# Side-chain changes at a nanobody interface with a bacterial carrier domain

The target was a bacterial carrier domain-containing protein, possibly represented here by a single domain. The modelled site was mostly helical, with some loop residues, and offered both charged and hydrophobic side chains.

Target sequence: MDEFLTEMSEILEEDVTMSDELGRFESWDSLASLSVMAMADSKFGVRIGPQELNPAMTLDQLYTLIRSKKAS

Starting nanobody (VHH): EVQLVESGGGLVQAGGSLRLSCAASGFTRPIDFMDWYRQAPGKQRVVVASISNLGSTVYSNSVKGRFTISRDNAKNTVYLQMNSLKPEDTAVYYCAAELDTDSFSDLVLYWGQGTQVTVSS

Structure prediction before any mutation:
């Protein structure tokens, strides 16, 4: 979890919490979403499609999605 | 001593409903994720649904819209409401508890004994 928040903070360029929604960050755009997908692949070994990301997701929901894919 | 105890399994006709419960005890810190897995005869155990300690949920595509995972943090219990059951949902259902670590890939997983769900056509 702590490493996930560190990576997301780097992508979003500010401090983040698990309760933050992606769409509340001014840095959230198509490049940030690509960076999230790349981070999921490189750090967790999971594939996240663009249709699985949206601005209403919290970081907790995103992390839960990543963890569910890795547990399979 | 860590324990996960599932209950609520049984035999049900297709289209029916069941509610599974899993009570966790012996944990000395909050459980980061509670999950339901299932294992059909001759197949591998696969995740069905996950819920975080903040309440975020994820479901496998095969159960979306039919199953609902929920958790009662005060009782350290996770539930799986299973509606519109199909014969292909027949499996042993396992509760799992995940304790996150500081490492990306390291999870500590604890398993329950499993509860049988049988859906007749």
């Amino acid at each position: 979890m702590d490493e996930f928040l560190t990576e997301m903070s780097e992508i979003l360029e500010e401090d983040v919490t698990m309760s933050d929604e992606l769409g509340r960050f001014e840095s959230w755009d198509s490049l940030a979403s690509l960076s999230v997908m790349a981070m999921a692949d490189s750090k967790f070994g999971v594939r996240i499609g663009p249709q699985e990301l949206n601005p209403a997701m919290t970081l907790d929901q995103l992390y839960t999605l990543i963890r569910s894919k890795k547990a399979s | 001593e860590v324990q996960l105890v599932e209950s609520g399994g049984g035999l049900v006709q297709a289209g029916g409903s069941l509610r599974l419960s899993c009570a966790a005890s012996g944990f000395t810190r909050p459980i980061d994720f509670m999950d339901w897995y299932r294992q059909a005869p001759g197949k591998q155990r696969v995740v069905v649904a996950s819920i975080s300690n903040l309440g975020s949920t994820v479901y496998s595509n095969s159960v979306k819209g039919r199953f609902t995972i929920s958790r009662d943090n005060a009782k350290n219990t996770v539930y799986l409401q299973m509606n519109s059951l199909k014969p292909e949902d027949t499996a042993v259902y396992y509760c799992a508890a995940e304790l996150d670590t500081d490492s990306f890939s390291d999870l500590v997983l604890y398993w329950g004994q499993g509860t049988q769900v049988t859906v007749s056509s």

All structures and effects on binding were computed rather than measured, each verdict resting on how favorably the predicted interface was judged. Numbering is sequential along each chain and follows no antibody scheme. Each mutant was made from, and compared with, the best design so far, called the incumbent.

## CDR1 and the base of CDR3

The paired changes D32E and E98S were predicted to strengthen binding. Neither original residue had a steady contact. Afterwards, binder E32 grazed target M1, and binder S98 hydrogen-bonded to target R67.

The salt bridge to R67 passed from binder D100 to D35, and the backbone of binder T101 paired with that of target M1. Binder F104 left target E3 and K43 and gained Y63. The benefit may have come from this rearrangement, but neither change was tested alone. Both were carried forward.

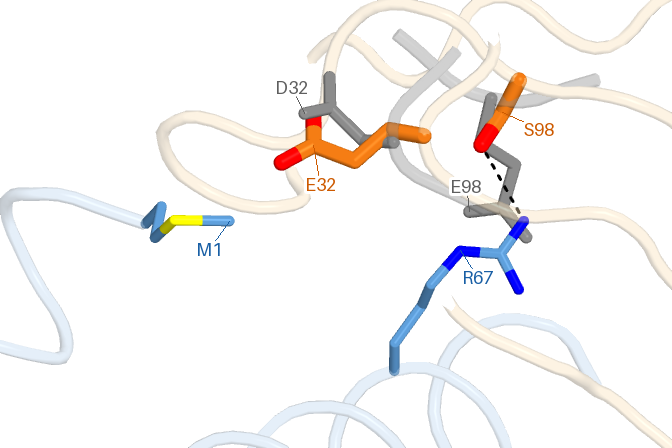
D32E and E98S with target M1 and R67; old side chains are gray, new ones orange and target residues blue. In every panel, a dashed line is a polar contact in that particular model; a bond that most other predictions lack is treated as absent in the text.

## CDR2 and the aromatic contacts

S56I was expected to reduce affinity sharply. In CDR2, S56 had nestled against target D60 and Q61, hydrogen-bonding to D60 and the Q61 backbone. The mutant could not be placed reliably on the target, plausibly because isoleucine brought branched bulk and no hydroxyl to a polar spot.

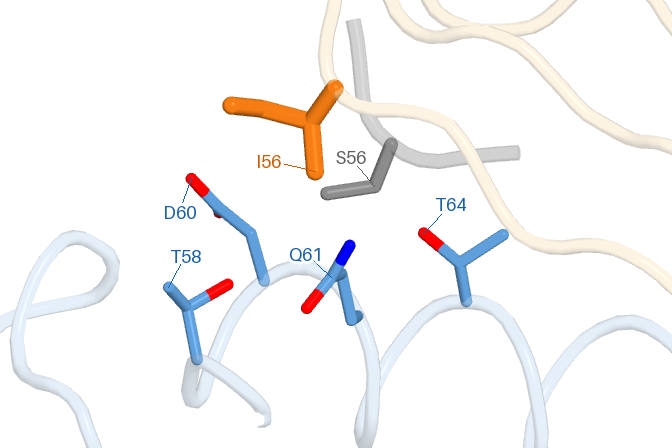
S56I with target T58, D60, Q61 and T64.

F104D, in CDR3, was predicted to be strongly deleterious. The phenylalanine had lain against target F44, Y63, I66, R67 and K70, whose rings and aliphatic segments suit a nonpolar partner. No dependable binding mode emerged with aspartate, which is short, charged and probably costly to bury there.

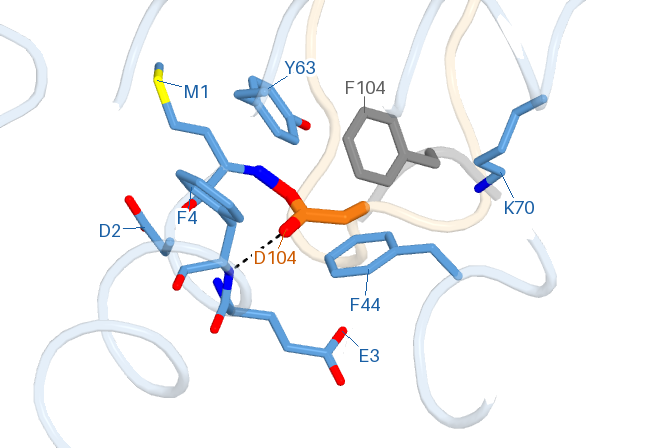
F104D with nearby target residues, including E3, F44, Y63 and K70.

The mutant combining F33L and V58Q was expected to be a much weaker binder. F33 in CDR1 had rested on target Y63, T64 and R67, and V58 in CDR2 on target T64, L65 and S68. The mutant's placement was uncertain. Losing the flat ring, replacing valine with a longer polar residue, or both could have spoiled the fit along this helix.

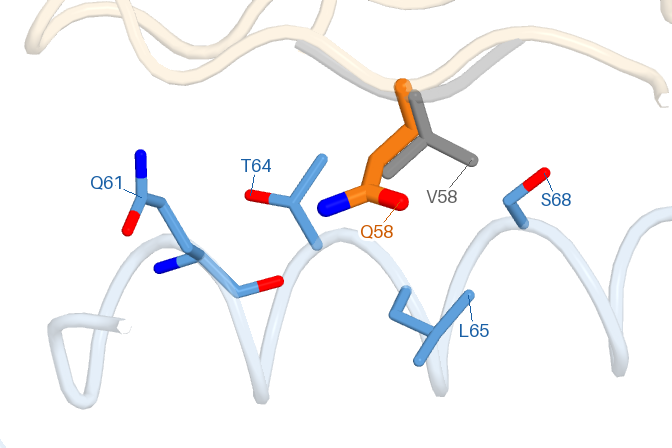
V58Q, with the mutant laid onto the earlier design's pose, beside target Q61, T64, L65 and S68.

Together, S52K and V58T were predicted to weaken binding greatly. Binder S52 had hydrogen-bonded to target D60, and although lysine offered a complementary charge, no convincing complex resulted. Lysine may have been too long, while threonine put a hydroxyl into valine's nonpolar contact. Their effects could not be separated.

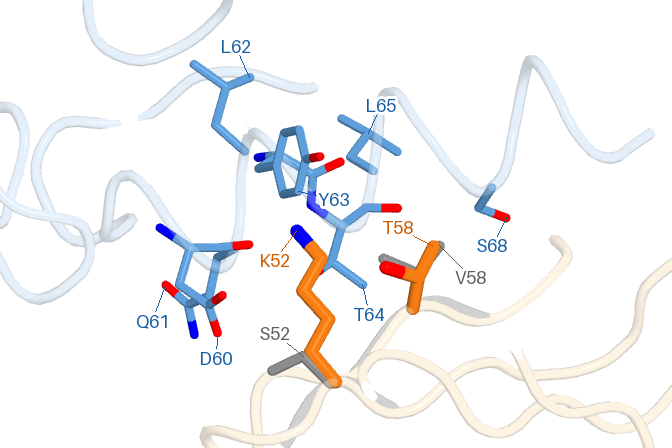
S52K and V58T, superimposed on the earlier design's pose, with target residues including D60, T64, L65 and S68.

S50A with S56N was also expected to reduce affinity severely. Binder S50 had only brushed target R67 and S68, whereas S56 had made close hydrogen bonds at target D60 and Q61. The mutant had no well-defined orientation. This was compatible with a need for a small residue at binder position 56, although S50A might have contributed.

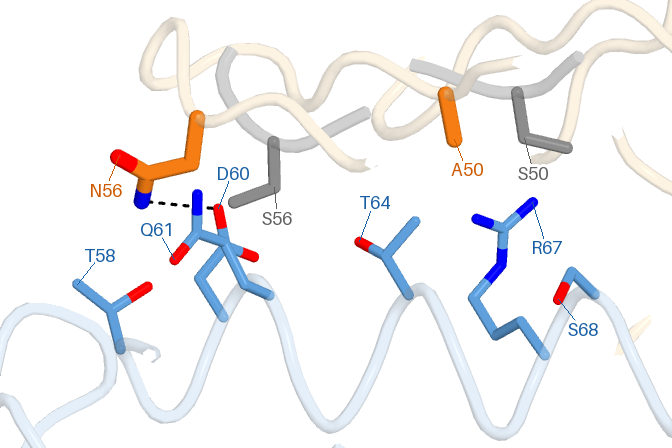
S50A and S56N with target T58, D60, Q61, T64, R67 and S68.

S52L alone was predicted to be highly deleterious. Leucine could not reproduce the serine's hydrogen bond to target D60, and the complex was no longer modelled with confidence. Both serines facing this aspartate therefore appeared to matter, probably for their small size as well as their hydroxyls.

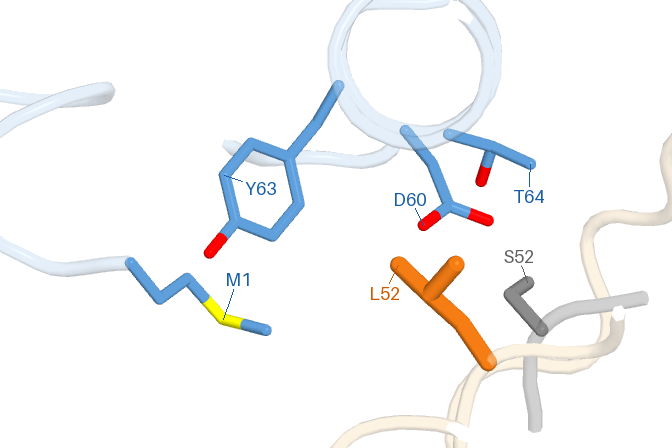
S52L with target M1, D60, Y63 and T64.

## Around target R67

D35Q, in CDR1, was predicted to weaken binding. The aspartate had formed a salt bridge with target R67, which a neutral amide cannot do. Loss of that pairing was the likely cause, although the mutant's geometry was too uncertain to show new contacts. The incumbent still carried only D32E and E98S.

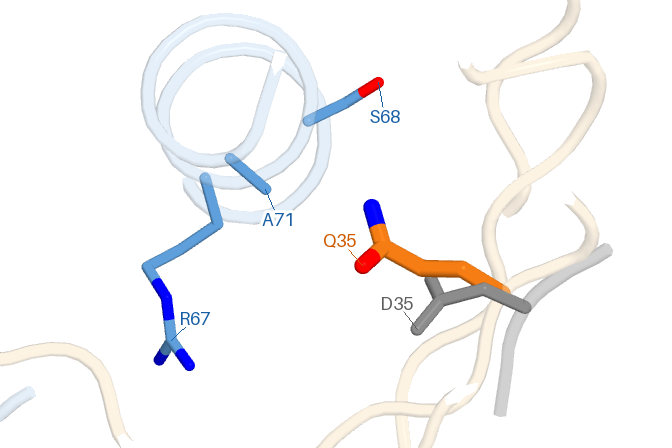
D35Q with target R67, S68 and A71.

L107E, in CDR3, was expected to enhance affinity substantially. Leucine had made only glancing contact with target R67, whereas glutamate formed a salt bridge to it. An arginine can engage several carboxylates, so E107 plausibly complemented binder D35.

Elsewhere, binder L54 gained packing against target M18, and binder D100 against target M1. Binder V58 lost target L65, and binder E32 came near the like charge of target D60. This mutant became the incumbent.

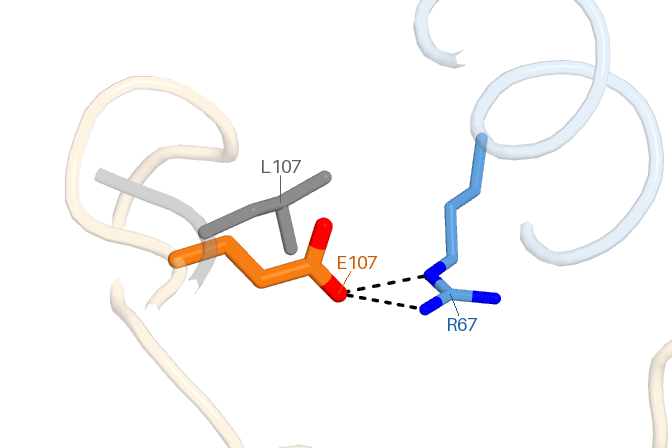
L107E with target R67.

F104L was predicted to be beneficial. Leucine kept the contacts with target F44, Y63, R67 and K70, giving up I66. Nearby, binder D102 formed a backbone-to-backbone hydrogen bond with target E3, binder S103 also bonded to E3, and binder E32 settled against target M1.

Set beside F104D, this suggested that the position needed hydrophobicity but not a ring. The smaller side chain may have let CDR3 fit the target's N-terminus more closely. The change was retained.

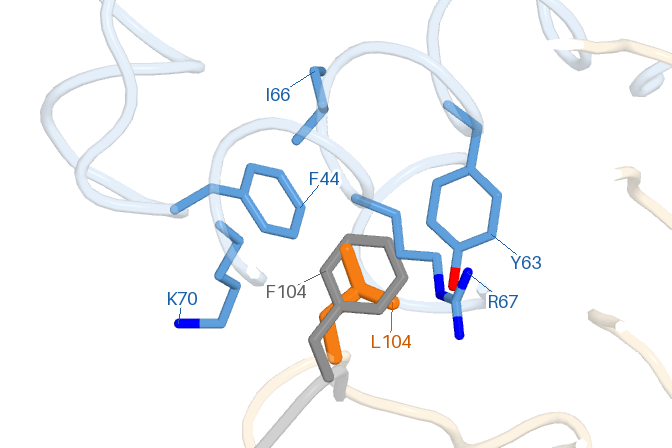
F104L with target F44, Y63, I66, R67 and K70.

The L109D mutant was expected to be a far weaker binder. This CDR3 leucine had only skimmed target R67, and the aspartate found no lasting partner. Binder S98 recovered a hydrogen bond to R67 that the incumbent no longer showed, and binder D106 touched target A71. However, binder D100 lost its hydrogen bond and packing with target M1.

Another carboxylate in an already acidic loop may have shifted its conformation. Proximity to the arginine was evidently not enough to favor an acid.

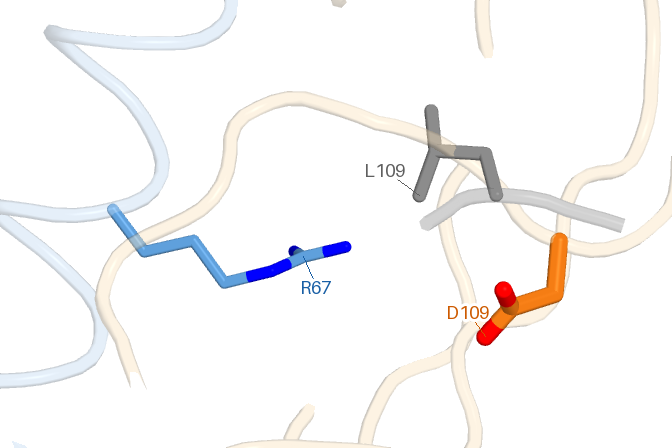
L109D with target R67.

F33Y was predicted to be neutral. Tyrosine covered the same target residues, Y63, T64 and R67, suggesting that the ring mattered and the hydroxyl was merely tolerated. Binder V58 regained target L65, and hydrogen bonds appeared from binder S98 to target R67 and between the backbones of binder D102 and target D2. These additions brought no clear advantage, and F33 stayed.

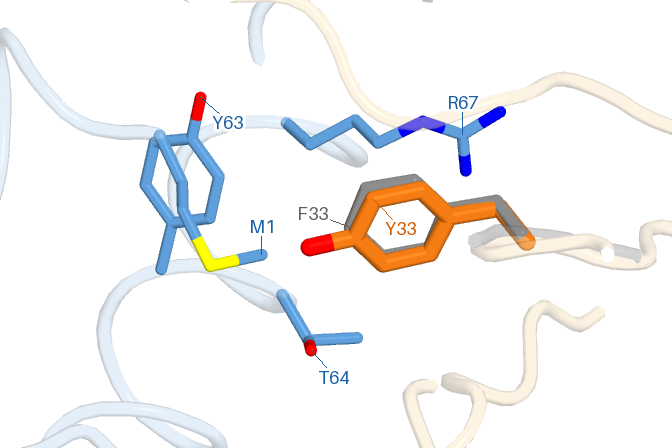
F33Y with target M1, Y63, T64 and R67.

## Target D60 and the neighboring surface

L54H, in CDR2, was expected to reduce affinity. Histidine lay against target D60 just as leucine had. Binder S98 gained its bond to target R67, while binder E32 lost its packing on target M1. These small differences did not clearly explain the result.

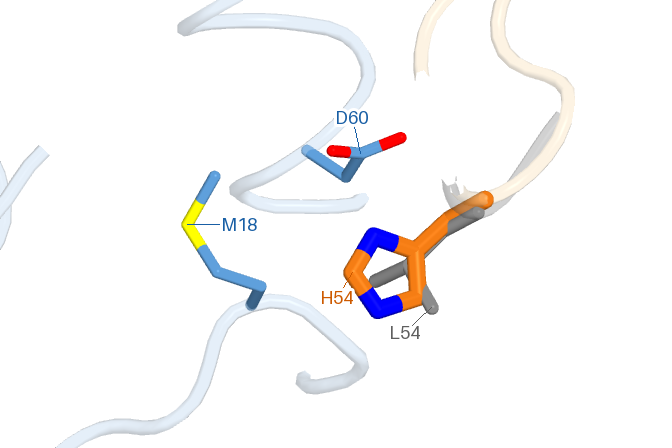
L54H with target M18 and D60.

S52R was predicted to weaken binding markedly. Arginine replaced the serine's hydrogen bond with a salt bridge to target D60 and reached target M18 and Y63, while the backbone of binder S56 also bonded to D60. Yet target M1 lost its packing with binder E32 and its hydrogen bond with binder D100.

Accommodating the long side chain may have displaced the other loops. Lysine, leucine and arginine at binder position 52 all appeared in disfavored mutants, consistent with a size limit regardless of charge.

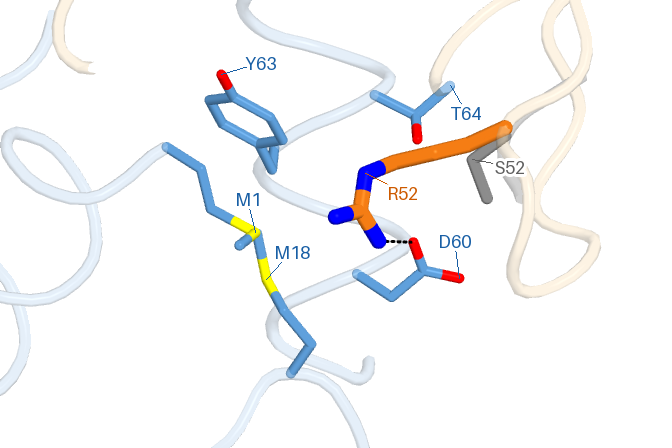
S52R with target M1, M18, D60, Y63 and T64.

The combination of F33E and D100V was predicted to be severely deleterious. It removed both the ring lying on target Y63, T64 and R67 and the side chain bonded to the backbone of target M1. No trustworthy arrangement of the complex remained, and either loss could have been responsible.

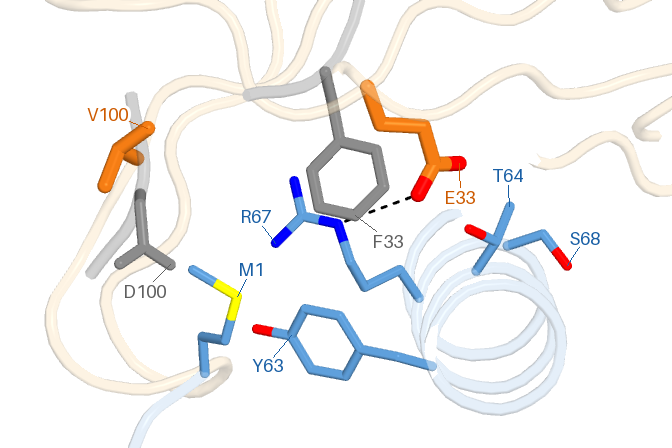
F33E and D100V with target M1, Y63, T64, R67 and S68.

L54E was expected to give a weaker binder. Glutamate kept leucine's contact with target D60 but placed a like charge beside it. As with histidine, binder S98 gained target R67 and binder E32 lost target M1. Repulsion may have contributed, although a preference for a nonpolar side chain would better account for both mutants.

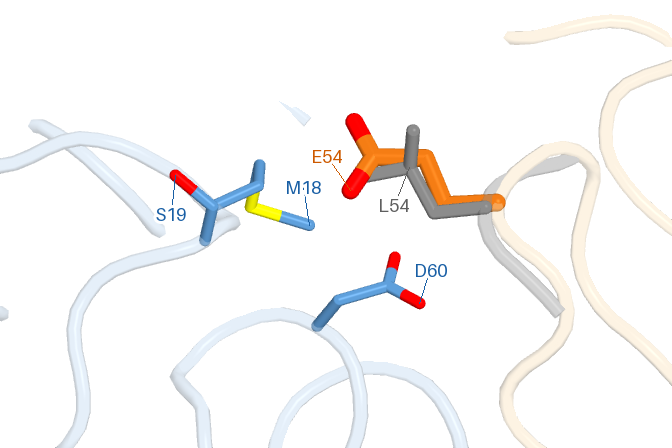
L54E with target M18, S19 and D60.

## The interface as a whole

The best design carried D32E, E98S, F104L and L107E. It was expected to be a far stronger binder than the starting nanobody, and its interface was modelled with confidence.

Final sequence: EVQLVESGGGLVQAGGSLRLSCAASGFTRPIEFMDWYRQAPGKQRVVVASISNLGSTVYSNSVKGRFTISRDNAKNTVYLQMNSLKPEDTAVYYCAASLDTDSLSDEVLYWGQGTQVTVSS

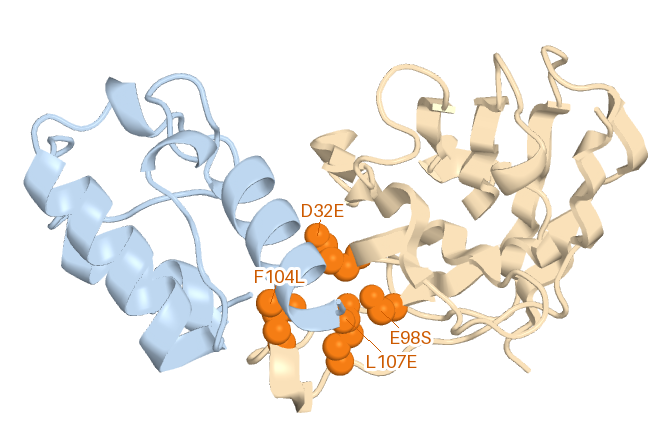
The final complex, with the target pale blue, the binder pale orange and side chains that differ from the start as orange spheres.

Against this target, the predictions favored acids at binder positions 35 and 107, where they could pair with target R67. Along the same helix, they favored an aromatic ring at binder position 33 and a hydrophobe at 104, with leucine preferred to phenylalanine. Near target D60, they favored small serines at binder positions 52 and 56 and leucine at 54. Binder V58 and D100 also made contacts, but were changed only in pairs, so their individual importance remained uncertain.

The predictions disfavored bulk at binder positions 52 and 56, loss of the charge at 35, histidine at 54, and acids at 54, 104 or 109. They also suggested preserving the contacts of CDR1 and CDR3 with the target's N-terminus, since mutants that loosened them were predicted to bind less well even when they gained bonds elsewhere.